A nanobody against a MerR family transcriptional regulator

The starting design is a nanobody of 112 residues with no well-defined position on its target, a MerR family transcriptional regulator from Bacillota. All structures and binding effects described here are computed, not measured.

Target sequence: MENNVQTHLTSGQFAKVMGVSKDTLFHYDRLGILSPEFKAENGYRYYSINQIDVFKVISILKELEIPLKEIKEYLNKRSPHELIVLLEKEEAMLNSKIKQLQKMKSIISEKKRITQAATEIISTDIIIETDCQAKCDSSCVKDS

Starting nanobody: EVQLVESGGGLVQAGGSLRLSCVASGIIPSNAERAWYRQPPGNERDWVATIDGDDTFYADSVKGRFTVSRDNAKNTLYLQMNSLEPEDTATYYCWDLHHDIWGQGTLVTVSS

In silico complex, binder last:
């Protein structure tokens, strides 16, 4: 019988789909963040296709360095309201980081502008000073 | 490139202590998750400890004896191992979860 509707992925298949190592999946299982739906008698761990979206959420929260305890608590409750609360926190954090990056960019731009202006002043002063020395060397010697 | 280099392994008598270090290079220091694993001779790799931000987690077999910590100024992960037992004999590896990079390992041998 060749009819297989695949609703589950082995750890290897799931890791490949998500672009991570099996070590990451085993680690998440050990810490209770994301566990295989069942373990077969052959020792293979199976994840459901429905866990793909859960893994994506975990990945986003981990990238923002949200603590494992908060991620775990959200996943245990899994309500639309609690998801909205977490997404609002994520959006606020991203907005704050955007503001910080914009401020940093402005500081760099201003420092570049000041440095460029100082370079022009120094070059002008050097040229004026050099011209004065050259004139003194040739026209300031009068006694003799 | 990203590299993790463990050090501090060696031979120690039961009841002794060792401090392992894992220096990261090519990675900006962060509070992202890092872990210690160990592989006893002839066995599979076992989880030892994890640090995630300020939170620490330990396998039951090492809880109370081992302490994981990090120094972001040195981009270094530490494992302080106290009250060592012969069953702690293993090659110890550090793992950076975000980059999915393992170190080369450092051998710890605990003699009775």

Residues are numbered sequentially along each chain, not by an antibody scheme. Mutations are always in the nanobody, and each variant is compared with its parent, the best design up to that point.

The combination of Thr50Ile and Phe57Gln in CDR2 with Asp100Met in CDR3 is predicted to impair binding. It removes a hydroxyl, an aromatic ring and a negative charge. Neither parent nor variant docks reliably, so no particular contact can be blamed.

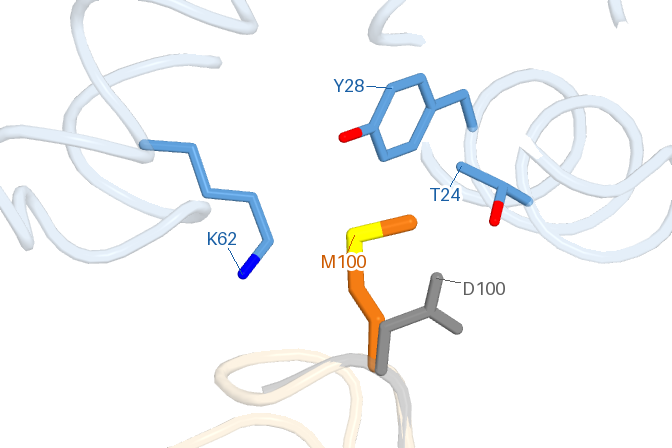
Asp100Met near target Thr24, Tyr28 and Lys62, with the old binder laid onto the new pose; in the close-ups, old side chains are gray, new ones orange and target residues blue. In every panel, a dashed line is a polar contact in that particular model; the text follows the consensus of the predictions, so the two can differ.

With Asp100Ser alone, predicted affinity decreases. A short, neutral hydroxyl replaces the carboxylate, which hints that the acid is useful, although the binding position remains uncertain.

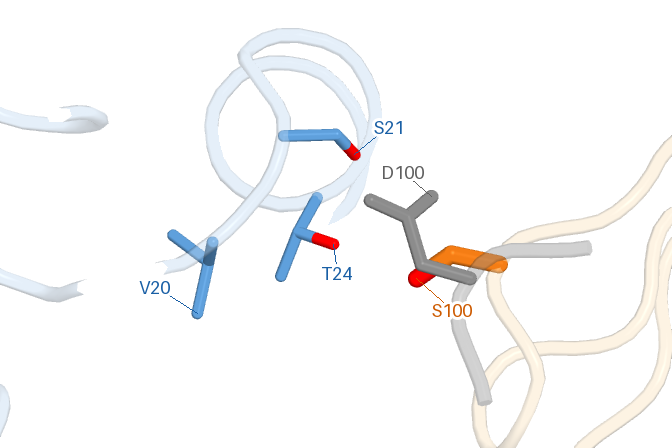
Asp100Ser with target Val20, Ser21 and Thr24.

Asp55Leu in CDR2, together with Leu97His and Asp100Gln in CDR3, is also predicted to impair binding. Two acids become neutral and a hydrophobic side chain becomes polar, but there is no dependable complex in which to trace the effects.

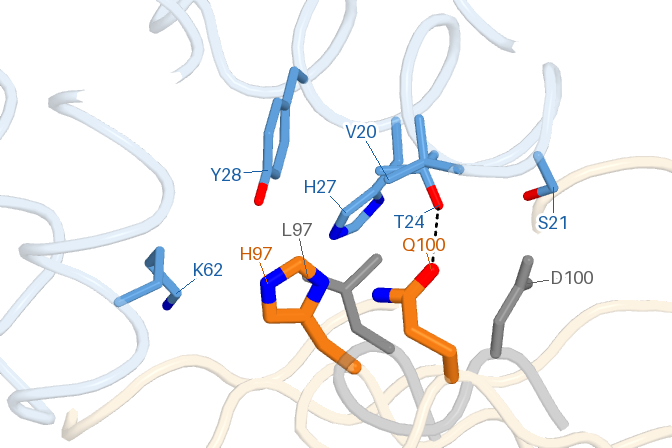
Leu97His and Asp100Gln with target Ser21, Thr24, His27, Tyr28 and Lys62.

Asp52Met, in CDR2, leaves predicted affinity essentially unchanged. The variant does settle on the target, laying its flexible methionine against target Leu31, Leu68 and Lys69. These nonpolar contacts look reasonable but bring no clear advantage, and the starting design remains the parent.

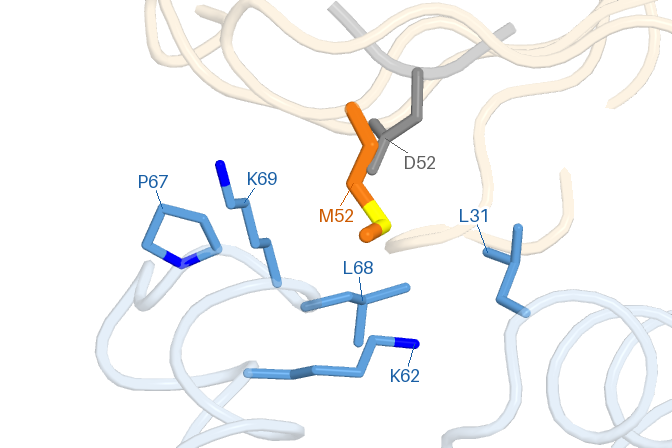
Asp52Met with target Leu31, Pro67, Leu68 and Lys69.

Predicted affinity decreases when Ser30Arg in CDR1 is combined with Phe57Ile and Asp100Ser. The docking is again unresolved. Since Asp100Ser is unfavorable by itself, the result says little about its companions.

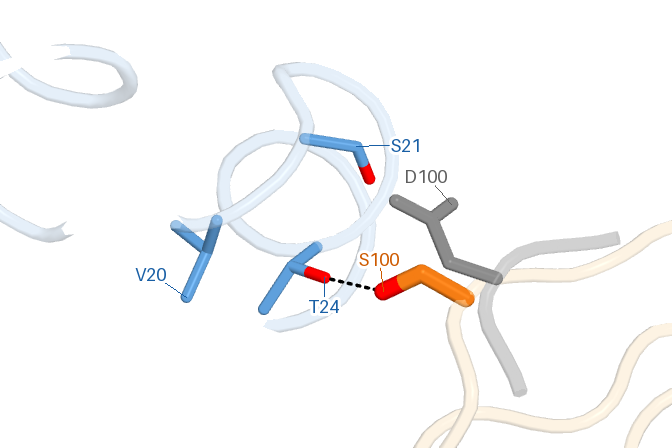
Asp100Ser, from the triple variant, with target Val20, Ser21 and Thr24.

Asp100Arg is predicted to impair binding. Reversing the charge yields no defined complex and, like neutralizing it, suggests that an acid is preferred here.

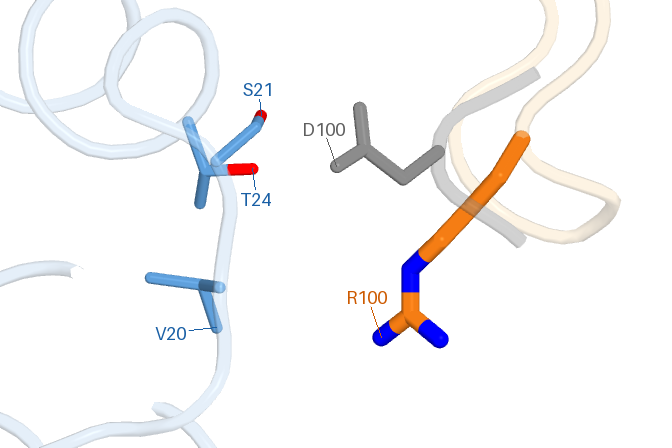
Asp100Arg with target Val20, Ser21 and Thr24.

Ala32Ser and Glu33Pro in CDR1, together with Phe57Met, are predicted to improve binding. The nanobody now takes a defined position, with Pro33 against target Lys62 and Leu68, and Met57 against target Leu31; Ser32 makes no lasting contact. Proline may stiffen the loop while offering a nonpolar ring, and methionine may mold itself to the target leucine, but the contributions cannot be separated. This variant becomes the parent.

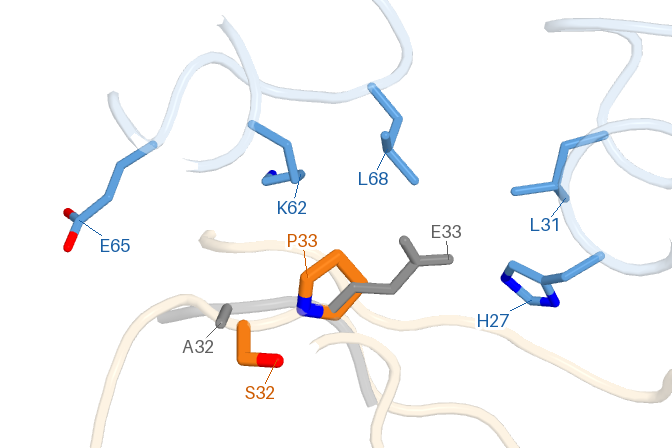
Glu33Pro and Ala32Ser with target Leu31, Lys62, Glu65 and Leu68.

On this background, Asp100His causes a large decrease in predicted affinity. The parent's Asp100 hydrogen-bonds to the side chain and backbone of target Ser21, despite lying near the like charge of target Asp23. With histidine, the defined binding position is lost. A bulky, mostly neutral ring is probably a poor substitute for a carboxylate that can accept hydrogen bonds through both oxygens.

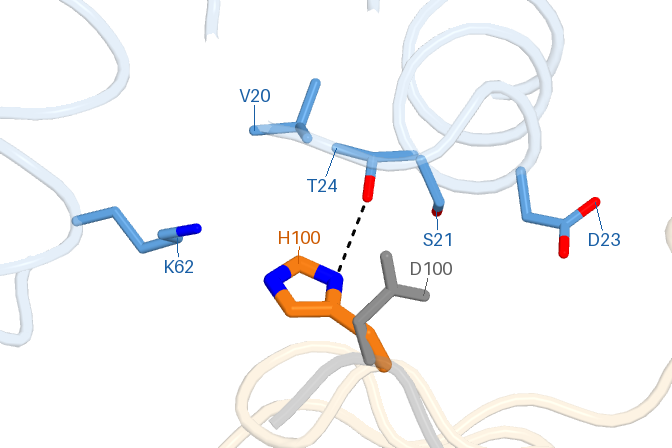
Asp100His with target Ser21, Asp23 and Thr24.

Gly53Arg, in CDR2, is predicted to improve binding. Glycine has no steady contact with the target, whereas arginine hydrogen-bonds to the backbone of target Glu65, lies against target Pro67 and Met93, and forms a salt bridge with target Glu90. Its long stem and charged tip appear to suit a surface that mixes nonpolar groups with oxygen acceptors. Arg53 is carried forward.

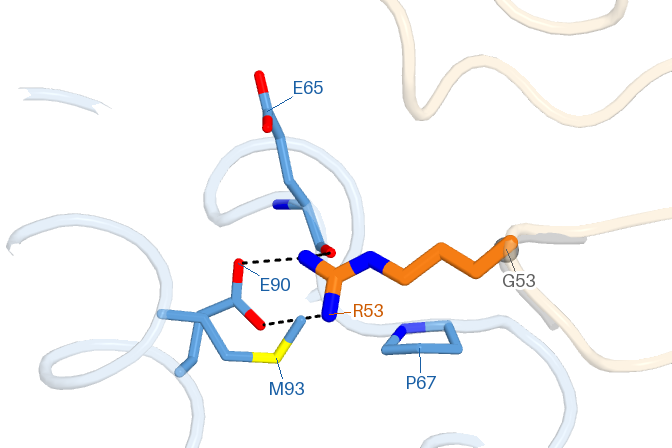
Gly53Arg with target Glu65, Pro67, Glu90 and Met93, the old binder laid onto the new pose.

Ala35Tyr in CDR1, with Arg53Ile and Leu97Pro, lowers predicted affinity sharply, and the variant no longer docks reliably. In the parent, Ala35 just grazes target His27 and Leu97 rests on target Lys62. Tyrosine could crowd the interface, proline could distort CDR3, and isoleucine cannot reproduce the polar contacts of Arg53. Any of these might account for the loss.

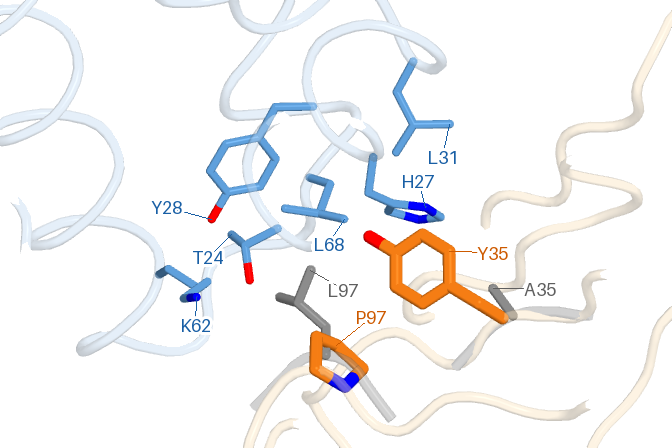
Leu97Pro and Ala35Tyr with target Thr24, His27, Tyr28 and Lys62, the variant laid onto the parent's pose.

Predicted affinity increases with His98Asn in CDR3. Histidine simply leans on target Lys62, while the smaller asparagine hydrogen-bonds to it, an amide oxygen being a good partner for a lysine amino group. This bond seems to outweigh the loss of packing between nanobody Asn31 and target Glu65. The variant becomes the parent.

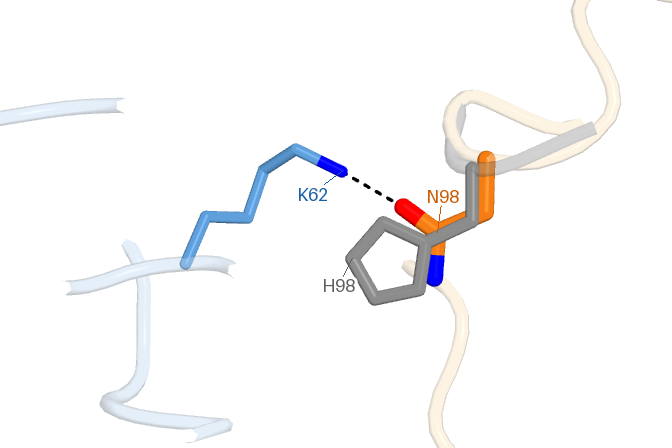
His98Asn with target Lys62.

Asp100Glu is predicted to improve binding. At this stage the aspartate hydrogen-bonds to target Ser21 and still sits near target Asp23. Glutamate packs against that serine, bonds to both its side chain and backbone, and adds a hydrogen bond to target Thr24, without the close approach to the target's acid. The extra methylene apparently places the same charge better. Reach alone is unlikely to suffice, since the longer arginine is unfavorable in the starting design. Glu100 is kept.

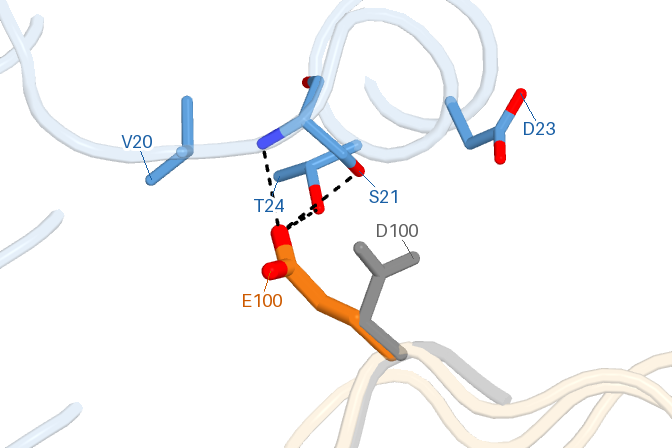
Asp100Glu with target Ser21, Asp23 and Thr24.

Together, Asn31Asp and Pro33Thr in CDR1 and Arg53Leu in CDR2 are predicted to impair binding severely. Nanobody Asn31, which in this parent hydrogen-bonds to target Glu65, becomes an acid facing that acid. Thr33 gains a hydrogen bond to target Lys62 but gives up the proline's contact with target Leu68. Leu53 still touches target Pro67 but cannot bond to the target backbone at Glu65. Repulsion and lost hydrogen bonds around that glutamate are a plausible cause, though no mutation is tested alone.

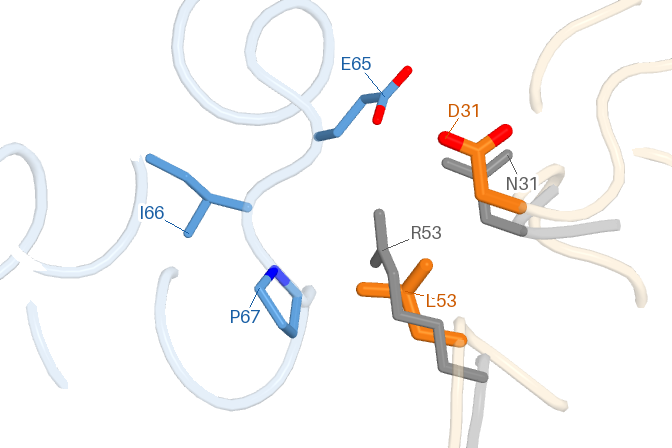
Arg53Leu and Asn31Asp with target Glu65, Ile66 and Pro67.

A large decrease in predicted affinity follows Ala35Val, Asp52Arg and Asp55Leu, and the binding position becomes uncertain. In the parent, Asp52 lies on target Pro67 and hydrogen-bonds to the backbone of target Leu68, while Asp55 rests against target Lys69. Removing both acids and adding a positive charge near that lysine may be unfavorable, and the branched valine may fit poorly beside target His27. Their separate effects are unknown.

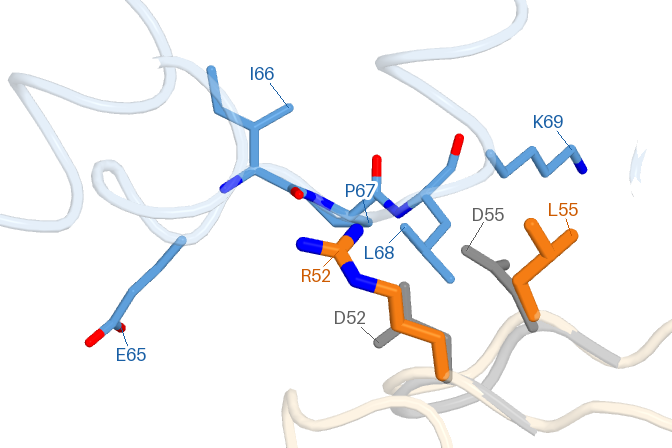
Asp52Arg and Asp55Leu with target Pro67, Leu68 and Lys69, the variant laid onto the parent's pose.

Asn31Arg makes no appreciable difference to predicted affinity. The hydrogen bond to target Glu65 gives way to packing and a salt bridge with the same residue. The cost of desolvating and ordering a long, charged side chain may cancel the attraction. The parent keeps Asn31.

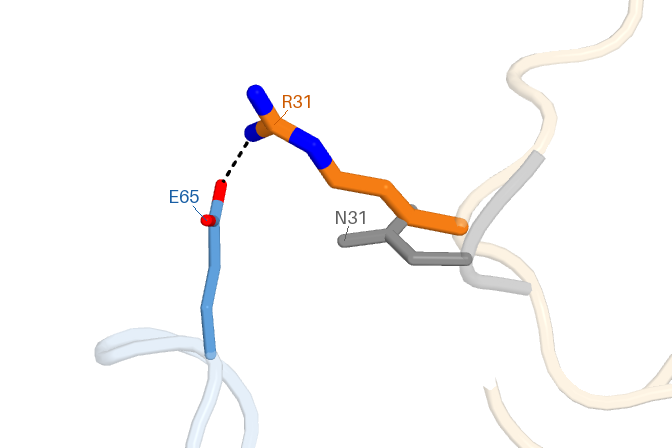
Asn31Arg with target Glu65.

Predicted affinity stays about level with Arg34Leu in CDR1. Neither side chain holds a contact with the target, which probably explains why so different a residue is tolerated. The mutation is not retained.

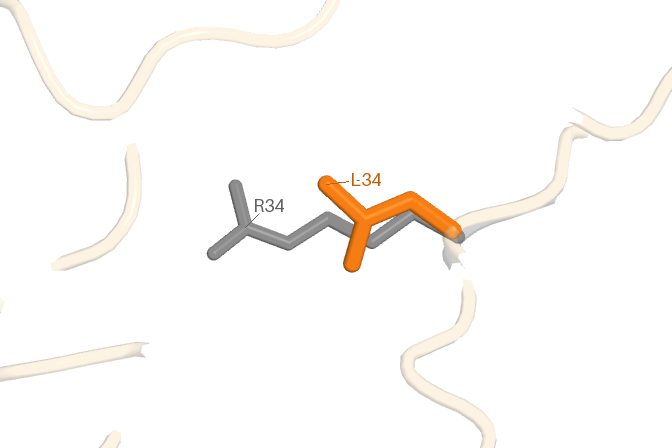
Arg34Leu, with no target residue near enough to be drawn.

The best design overall carries Ala32Ser, Glu33Pro, Gly53Arg, Phe57Met, His98Asn and Asp100Glu. It is predicted to bind far better than the starting design, with moderate confidence in the modelled interface.

Final nanobody: EVQLVESGGGLVQAGGSLRLSCVASGIIPSNSPRAWYRQPPGNERDWVATIDRDDTMYADSVKGRFTVSRDNAKNTLYLQMNSLEPEDTATYYCWDLNHEIWGQGTLVTVSS

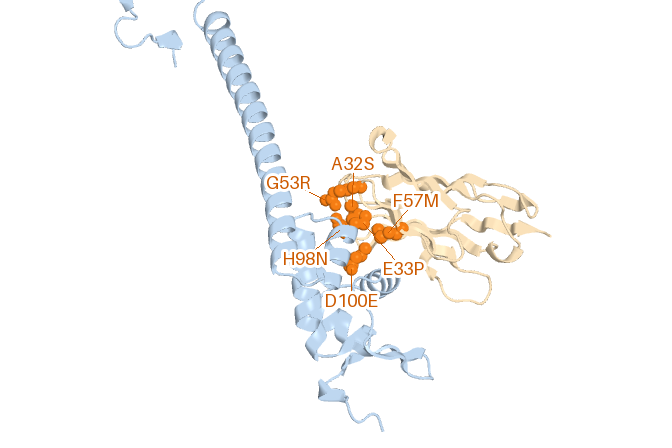
The final complex, with the target pale blue, the nanobody pale orange and the side chains that differ from the start as orange spheres.

On this target, the predictions favor a nonpolar center bordered by well-placed polar groups. The helical surface from target Asp23 to Leu31 is covered by nanobody Tyr37, Trp47, Thr50, Met57, Trp95 and Leu97, while nanobody Pro33 and Leu97 meet target Leu68. The framework also supplies polar contacts: nanobody Asp46 pairs with target Arg30, and nanobody Trp102 hydrogen-bonds to target Asp23. These contacts are features of the model, not individually tested requirements.

The best-supported preferences come from single mutations. The predictions favor an acid at nanobody position 100, ideally glutamate, for target Ser21 and Thr24; a small hydrogen-bond acceptor at 98 for target Lys62; and arginine at 53 for the target's Glu65 backbone and Pro67, contacts that persist in the final model where those with Glu90 and Met93 do not. Asparagine and arginine serve about equally at nanobody position 31, and position 34 tolerates leucine. The predictions disfavor serine, histidine and arginine at 100. On the weaker evidence of combined mutations, they also argue against an acid at 31, an aliphatic residue at 53, added bulk at 35, proline at 97, and removing the acids at 52 and 55 together.